Interviewer: The target is a DHHA1 domain-containing protein: MQKAVKVATEMADTAIADGKAFCISPIDVGLDPAAAREAVVKVMEKKGLPIMVFSKDAVTNKAVVYAGVPVNGDTSKGLEVSEWLTAALGPIKGRCGKGKGGLAQGQGTHATHMKEAMDIATEFASMKLR

The starting antibody Fv, numbered sequentially along each chain, is: VH: EVQLQQSGTVLARPGASVKMSCEASGYNFRYVVFHWVKQRPGQGLEWIGAIDPKSGDTSYIQKFKGKAKLTAVTSTTSVYMELSSLTNEDSAVYYCTLFSLLELTTYWGQGTLVTVSA VL: EIVLTQSPVTLSVTPGDSVSLSCRASRDAVLPIHWFQQTSHESPRLLIKYTKKLESGIPSRFSGSGSGTDFTLSINSVETEDFGMYFCQQLWFYYSTFGGGTKLEIK

Structure prediction before any mutation:
Amino acid sequence: MQKAVKVATEMADTAIADGKAFCISPIDVGLDPAAAREAVVKVMEKKGLPIMVFSKDAVTNKAVVYAGVPVNGDTSKGLEVSEWLTAALGPIKGRCGKGKGGLAQGQGTHATHMKEAMDIATEFASMKLR
Amino acid sequence: EVQLQQSGTVLARPGASVKMSCEASGYNFRYVVFHWVKQRPGQGLEWIGAIDPKSGDTSYIQKFKGKAKLTAVTSTTSVYMELSSLTNEDSAVYYCTLFSLLELTTYWGQGTLVTVSA
Amino acid sequence: EIVLTQSPVTLSVTPGDSVSLSCRASRDAVLPIHWFQQTSHESPRLLIKYTKKLESGIPSRFSGSGSGTDFTLSINSVETEDFGMYFCQQLWFYYSTFGGGTKLEIK
């Protein structure tokens, strides 16, 4: 949990340095959605930008995805967390639960396509946030 | 403008197979999936399945497993559906649709009419 | 698997009436629920995406609402071109389901 927050924070710092208004980060918490949530919430609290984290279990070919979009920022105007997660979950045959408070989570059963999922998450957010 | 062009009307006999096509043009989307939908005369829309044309990965509703087979040419915007062991119940219009994840929108083909009669 | 149930099956109205069409999911529906119109001989046309987002080019007399398991398509002041079938849909990358449809017909 602490390690995942550290990795996600470093990825957020890199995204900011690269001039991005959002962060996409792989993390290593297996299929633990609570740990993924902690990383998302902590990074949003500290950095104030949208973030999506991905964690997979290669043995089961499953992945957990957790996304957050700050609810009171102008940068969240064009990016809705549930739509963002829906796009990202496509390549991994995922489905998501209902988003609340700018947070949403999902799980996929095709984790070998996680790189493609991260790529579309990036492209989707880039289009929405221009 | 995005267009999905489907193959023409099919007249078939019971027990035969039919293969129909769907080709997308006028778009430049990278993350798409094709869905196939059945509509019998005067009835509602029935989802058959989906295919990712890039990977060839498919999904079917249980009713159509073994009845429908979806294929694609890798890295193209053309997909196919084959219906086997045709019966009168298979007489319908079959739509292909394209779902774009980046645009969060759906495009519909014009439909392919299949008529199965002795 | 989510089952979508539309009601009423048929709705007879006079042009100028305002109407509401219901779509009920068998459990909490996750975004997206979409609404389509189909007039005879043509492919369905997208009206509303993601429960309430009006598709480009669709008249503002159409609107969508709902949450949880209950979703509604509203038409303010029905026009003669509005008669036909209306379907709700849940759409995922590898999965979709449709409601049974509501026929809007002239009284």
């Amino acid at each position: 949990m602490q390690k995942a927050v550290k990795v996600a924070t470093e990825m957020a710092d890199t995204a900011i340095a690269d001039g991005k208004a959002f962060c996409i980060s792989p993390i290593d918490v297996g299929l633990d959605p609570a740990a993924a949530r902690e990383a998302v919430v902590k990074v949003m609290e500290k950095k104030g930008l949208p973030i999506m984290v991905f964690s997979k279990d290669a043995v089961t070919n499953k992945a957990v995805v957790y996304a957050g979009v700050p609810v009171n920022g102008d940068t969240s105007k064009g990016l809705e967390v549930s739509e963002w997660l829906t796009a990202a979950l496509g390549p991994i045959k995922g489905r998501c639960g209902k988003g609340k408070g700018g947070l949403a989570q999902g799980q996929g059963t095709h984790a070998t396509h996680m790189k493609e999922a991260m790529d579309i998450a990036t492209e989707f957010a880039s289009m929405k946030l221009r | 403008e995005v267009q999905l062009q489907q193959s023409g009307t099919v007249l078939a006999r019971p027990g035969a197979s039919v293969k129909m096509s769907c080709e997308a043009s006028g778009y430049n989307f990278r993350y798409v999936v094709f869905h196939w939908v059945k509509q019998r005369p005067g009835q509602g829309l029935e989802w058959i399945g989906a295919i990712d044309p890039k990977s060839g990965d498919t999904s079917y509703i249980q009713k159509f497993k073994g009845k429908a087979k979806l294929t694609a040419v890798t890295s193209t915007t053309s997909v196919y559906m084959e219906l086997s062991s045709l019966t009168n119940e298979d007489s319908a219009v079959y739509y292909c649709t394209l779902f774009s994840l980046l645009e969060l929108t759906t495009y519909w083909g014009q439909g392919t009419l299949v008529t199965v009669s002795a | 698997e989510i089952v979508l149930t539309q009601s009423p099956v048929t709705l007879s109205v006079t042009p100028g009436d305002s109407v509401s069409l219901s779509c009920r999911a068998s459990r909490d529906a996750v975004l997206p629920i979409h609404w389509f119109q189909q007039t005879s001989h043509e492919s369905p046309r997208l009206l509303i995406k993601y429960t309430k987002k009006l598709e480009s080019g669709i008249p503002s007399r159409f609107s969508g609402s709902g949450s949880g398991t209950d979703f509604t398509l509203s038409i303010n002041s029905v026009e003669t071109e509005d008669f036909g079938m209306y379907f709700c849909q849940q759409l995922w990358f590898y999965y979709s389901t449709f409601g049974g449809g509501t026929k809007l017909e002239i009284k």

Designer: Every structure and change in binding here is a computational prediction, unconfirmed by measurement.

Interviewer: Do heavy Y31L, heavy L102Q and light F93Y tend to improve or spoil binding?

Designer: They are predicted to spoil it badly. Heavy Tyr31 originally rests against target Glu116 and Ile120, heavy Leu102 against target Ile120, Glu123 and Met127, and light Phe93 against target Gly90. The variant has no reliable pose, so lost hydrophobic cover is only an inference.

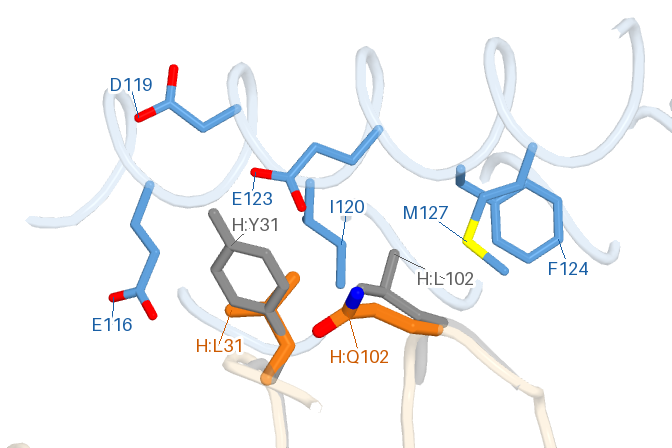
Heavy Y31L and L102Q on the earlier pose, old side chains gray and new orange, with target residues including Ile120 and Met127 in blue. In every panel, a dashed line is a polar contact in that particular model; the text follows the consensus of the predictions, so the two can differ.

Interviewer: What happens if we go with heavy D52Y and light E55L?

Designer: Predicted binding improves, making this the running best. Heavy Asp52 has no lasting contact, whereas tyrosine packs against target Glu116 and hydrogen-bonds to it. Light position 55 stays out of contact. A hydrogen-bond donor plausibly suits glutamate better than another acid does, though neither substitution is tested alone.

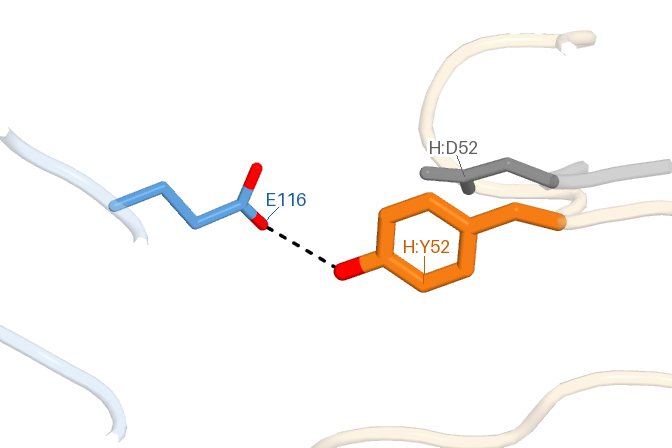
Heavy D52Y with target Glu116.

Interviewer: Can I order heavy L104R, light I33L and light W92Y without worrying about losing binding?

Designer: Yes, binding is expected to improve, and all three carry forward. In CDR-H3, arginine keeps leucine's contact with target Phe124 and adds a salt bridge to target Glu83, perhaps outweighing repulsion from target Lys128. Light Tyr92 touches target Arg95, as tryptophan does, and also target Thr86. Light position 33 makes no steady contact either way.

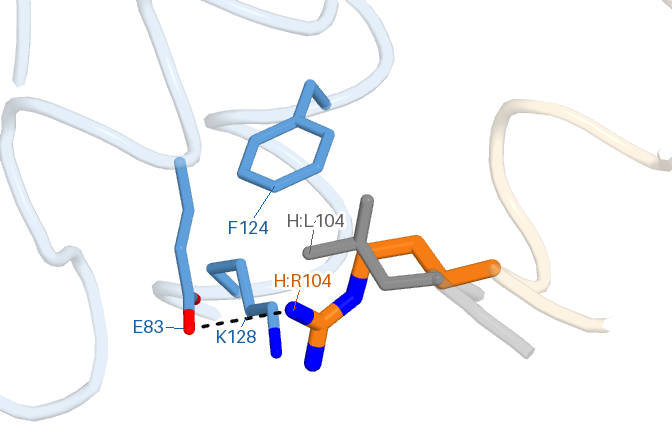
Heavy L104R with target Glu83, Phe124 and Lys128.

Interviewer: Would heavy Y31N, heavy R104K and light Y95R help or hurt?

Designer: They hurt greatly in the prediction, leaving no dependable pose. Heavy Tyr31 lies on the target helix, hydrogen-bonding to its Glu123, and asparagine may be too short for that. Lysine keeps heavy Arg104's charge, but light Arg95 puts a positive charge where tyrosine meets target Arg95, possibly repelling it.

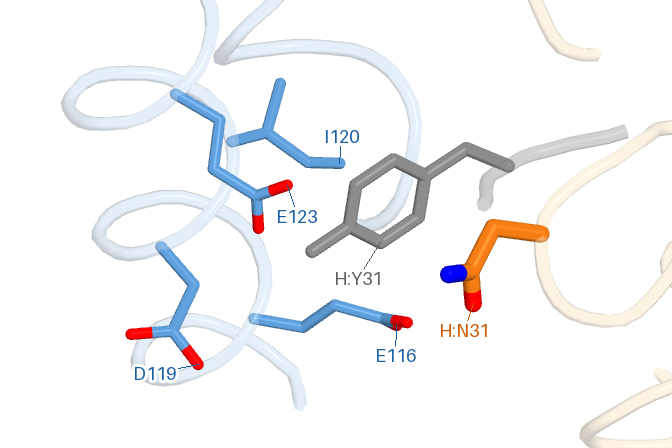
Heavy Y31N on the earlier pose, with target Glu116, Asp119, Ile120 and Glu123.

Interviewer: What happens with heavy R30L, heavy Y52S and light Y92R?

Designer: Modelled binding gets much weaker. The variant cannot be placed confidently, but leucine cannot reproduce heavy Arg30's salt bridge to target Glu123. Serine probably falls short of target Glu116, and light Arg92 could repel target Arg95.

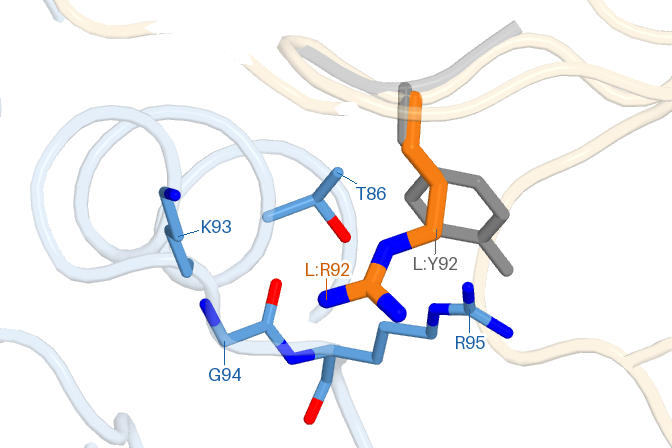
Light Y92R on the earlier pose, with target Thr86, Lys93, Gly94 and Arg95.

Interviewer: Can I order heavy G56L, light V30A and light Y95T without losing binding?

Designer: Yes, predicted binding holds about steady, though the running best stays. Heavy position 56 remains out of contact. Light positions 30 and 95 let go of target Lys98 and Arg95 respectively, and heavy Arg104 leaves target Phe124, suggesting those contacts are dispensable here.

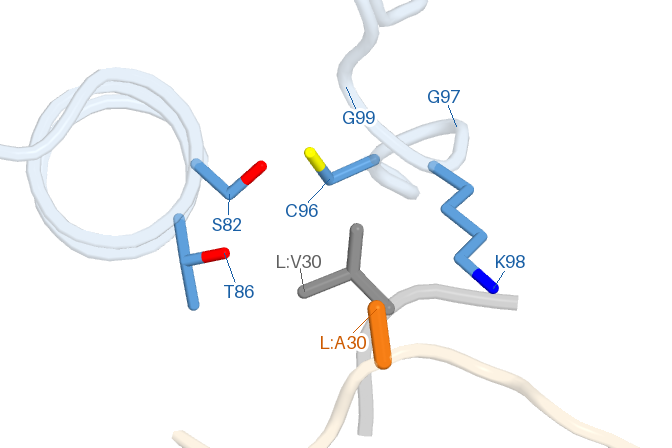
Light V30A with target Cys96, Gly97 and Lys98.

Interviewer: Do heavy Y52F, light V30I and light Y94L tend to improve or spoil binding?

Designer: They are predicted to spoil it severely, with no trustworthy pose. Phenylalanine lacks the hydroxyl that presumably bonds to target Glu116, isoleucine adds bulk beside target Lys98, and leucine replaces a ring lying against target Pro91 and Lys93. Any could contribute.

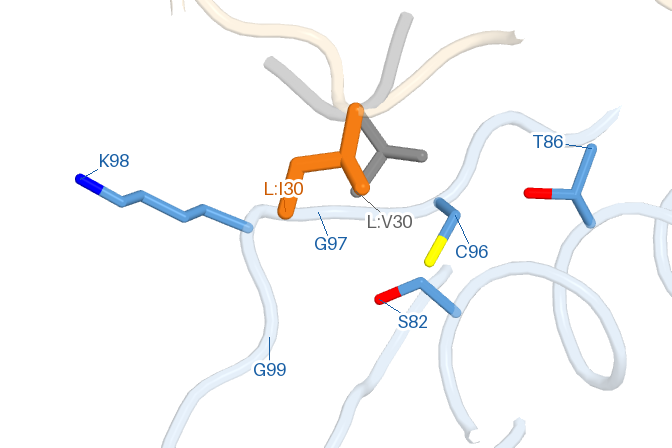
Light V30I on the earlier pose, with target Cys96, Gly97 and Lys98.

Interviewer: What if we go with heavy K54Y, heavy S55D and light D28Y?

Designer: Computed binding falls sharply, and the pose is unresolved. This step removes the charges behind two salt bridges, heavy Lys54 to target Glu116 and light Asp28 to target Lys98, which seems a likely cause. Heavy Ser55 only grazes target His113 beforehand.

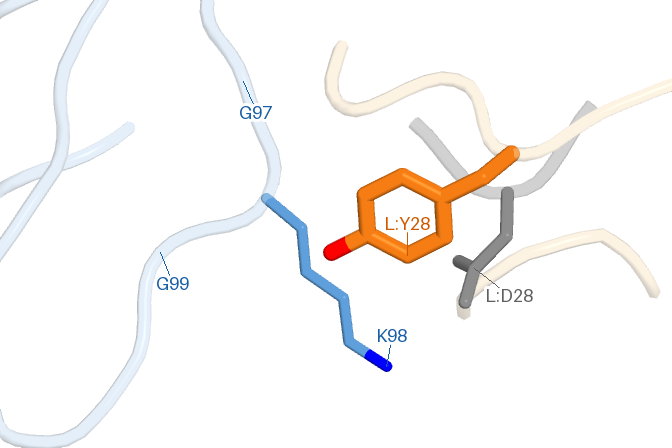
Light D28Y on the earlier pose, with target Gly97, Lys98 and Gly99.

Interviewer: Can I safely order heavy F99H, light Y92G and light Y95W?

Designer: No, binding is expected to drop steeply. Glycine removes the ring touching target Thr86 and Arg95, while tryptophan may crowd that same arginine. Heavy Phe99 has no steady target contact, and without a credible new pose these explanations remain tentative.

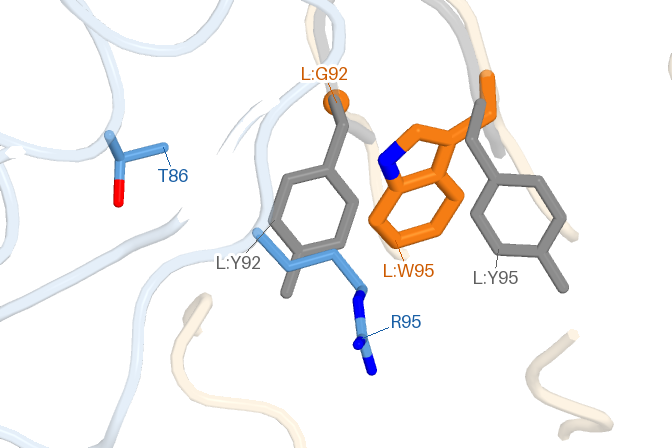
Light Y92G and Y95W with target Thr86 and Arg95.

Interviewer: Would heavy R104F and light F93N improve binding or spoil it?

Designer: The prediction is far worse, with no settled pose. Phenylalanine cannot form a salt bridge with target Glu83, and asparagine offers less surface to target Gly90 and Pro91, a loop segment that plausibly prefers a flat ring.

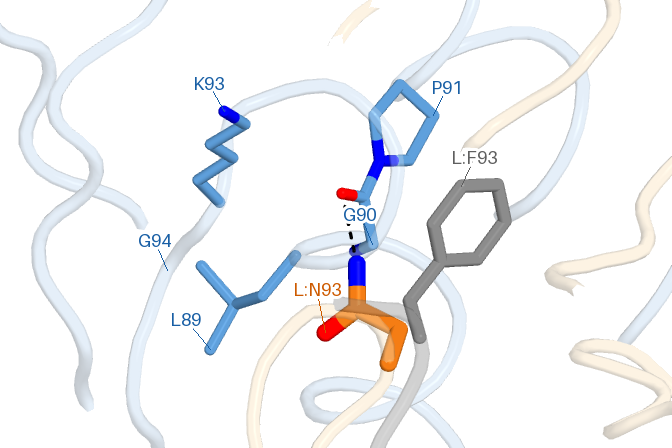
Light F93N with target Leu89, Gly90 and Pro91.

Interviewer: What happens with heavy S55T, heavy L101I and light V30A?

Designer: Predicted binding improves, and this becomes the running best. Heavy Thr55 sits against target His113, which serine only brushes, and heavy Lys54 adds packing against target Glu116. Heavy Ile101 keeps target Ala87 but loses target Ile120, while light Ala30 this time retains target Lys98. Heavy Tyr31 loses its contact with target Glu116 and its hydrogen bond to target Glu123, so the contacts only partly explain the gain.

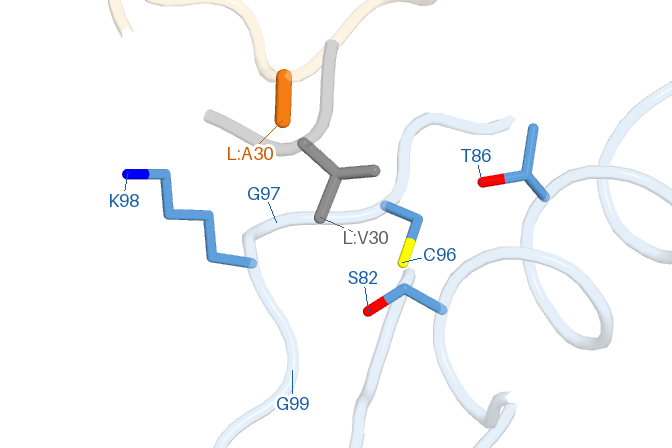
Light V30A with target Cys96, Gly97 and Lys98.

Interviewer: Can I order heavy Y52M, T58S and L102P without losing binding?

Designer: No, modelled binding drops a long way. Heavy positions 52 and 54 both lose target Glu116, and heavy position 58 loses its backbone hydrogen bond to target Lys93. Proline keeps target Met127 but gives up target Glu123 and Phe124. New contacts from CDR-H1 apparently cannot compensate.

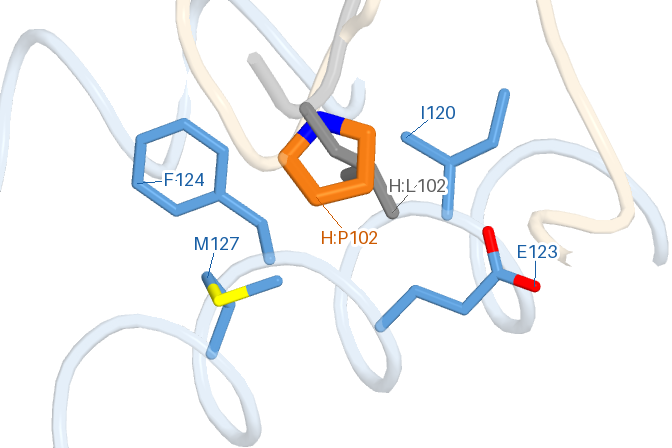
Heavy L102P with target Ile120, Glu123, Phe124 and Met127.

Interviewer: Do heavy Y52N, heavy R104L and light Y92T tend to help or harm?

Designer: They harm predicted binding considerably. Asparagine scarcely reaches target Glu116. Leucine still touches target Glu83 and Phe124, but the salt bridge passes to light Lys53. Threonine loses light Tyr92's contacts with target Thr86 and Gly94, including a hydrogen bond to the latter's backbone. Shorter side chains may simply lack the reach.

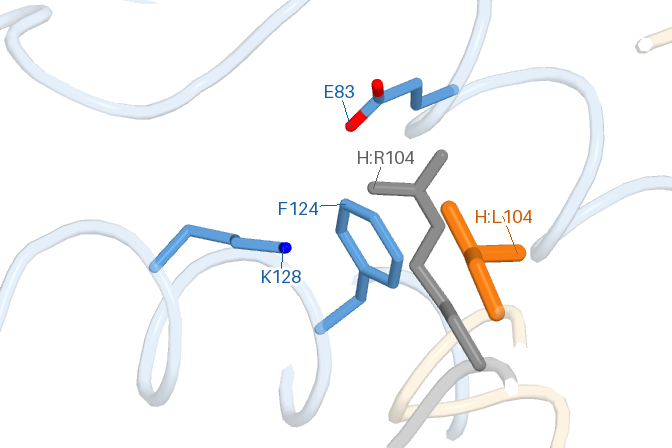
Heavy R104L with target Glu83, Phe124 and Lys128.

Interviewer: What happens if we choose heavy Y52F, heavy R104I and light F93H?

Designer: Computed binding gets far weaker. Heavy Phe52 moves from target Glu116 to target Pro91, and heavy Lys54 loses its salt bridge. Isoleucine keeps arginine's packing, while light Lys53 takes over the bridge to target Glu83. Light His93 hydrogen-bonds to the backbone of target Thr86 and Gly90, seemingly too little recompense.

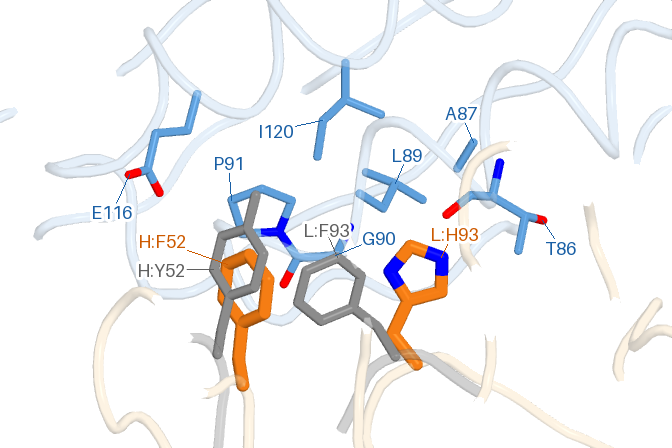
Light F93H and heavy Y52F with target Thr86, Gly90, Pro91 and Glu116.

Interviewer: Can I order heavy S59Y and light F93G without worry?

Designer: No, a large drop is predicted. Heavy Tyr59 meets target Lys93 more fully than serine does, but light Gly93 loses target Gly90 and Pro91. The binder shifts, separating light Asp28 from target Lys98 and light Tyr92 from target Thr86. The missing ring may help seat the light chain.

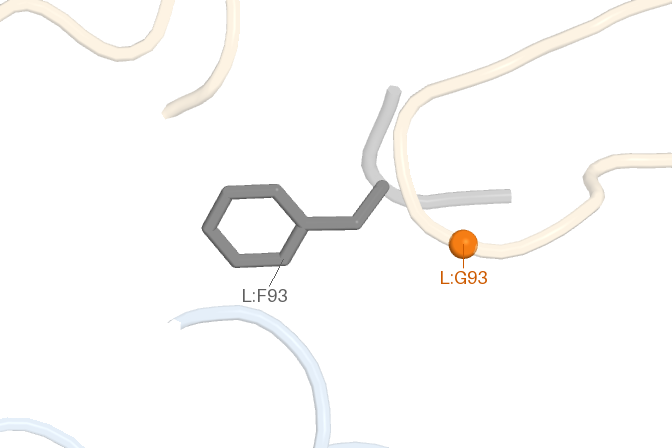
Light F93G, with the old binder laid onto the new pose.

Interviewer: Which design is best overall?

Designer: The one carrying heavy D52Y, S55T, L101I and L104R with light V30A, I33L, E55L and W92Y. It is predicted to bind far better than the start, with a confidently modelled interface: VH: EVQLQQSGTVLARPGASVKMSCEASGYNFRYVVFHWVKQRPGQGLEWIGAIYPKTGDTSYIQKFKGKAKLTAVTSTTSVYMELSSLTNEDSAVYYCTLFSILERTTYWGQGTLVTVSA VL: EIVLTQSPVTLSVTPGDSVSLSCRASRDAALPLHWFQQTSHESPRLLIKYTKKLLSGIPSRFSGSGSGTDFTLSINSVETEDFGMYFCQQLYFYYSTFGGGTKLEIK

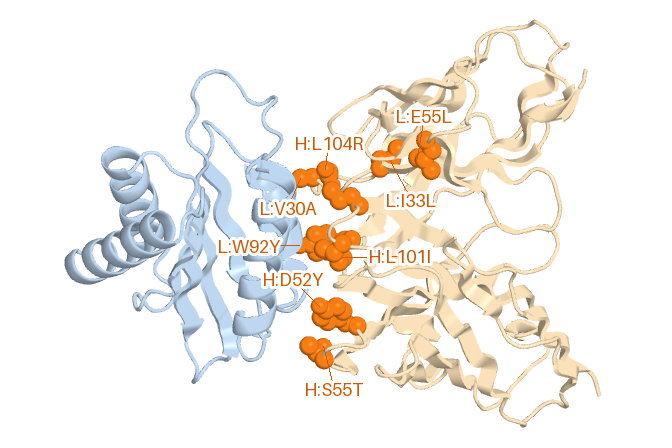
The final complex, target pale blue and binder pale orange, with side chains that differ from the start as orange spheres.

Interviewer: What does this target want from a binder?

Designer: The predictions favor positive partners for the acids on its helices: heavy Arg30 for target Glu123, heavy Lys54 for target Glu116 and heavy Arg104 for target Glu83. They also favor a hydrogen-bonding tyrosine at heavy position 52, and hydrophobic cover from heavy Tyr31, Ile101 and Leu102. Along the target's loop, they favor aromatic rings at light positions 92 to 94, and light Asp28 opposite target Lys98.

They argue against shrinking those rings, removing the salt bridges or adding positive charge near target Arg95. Because every step combines substitutions, each preference is an inference, and no single residue's contribution is isolated.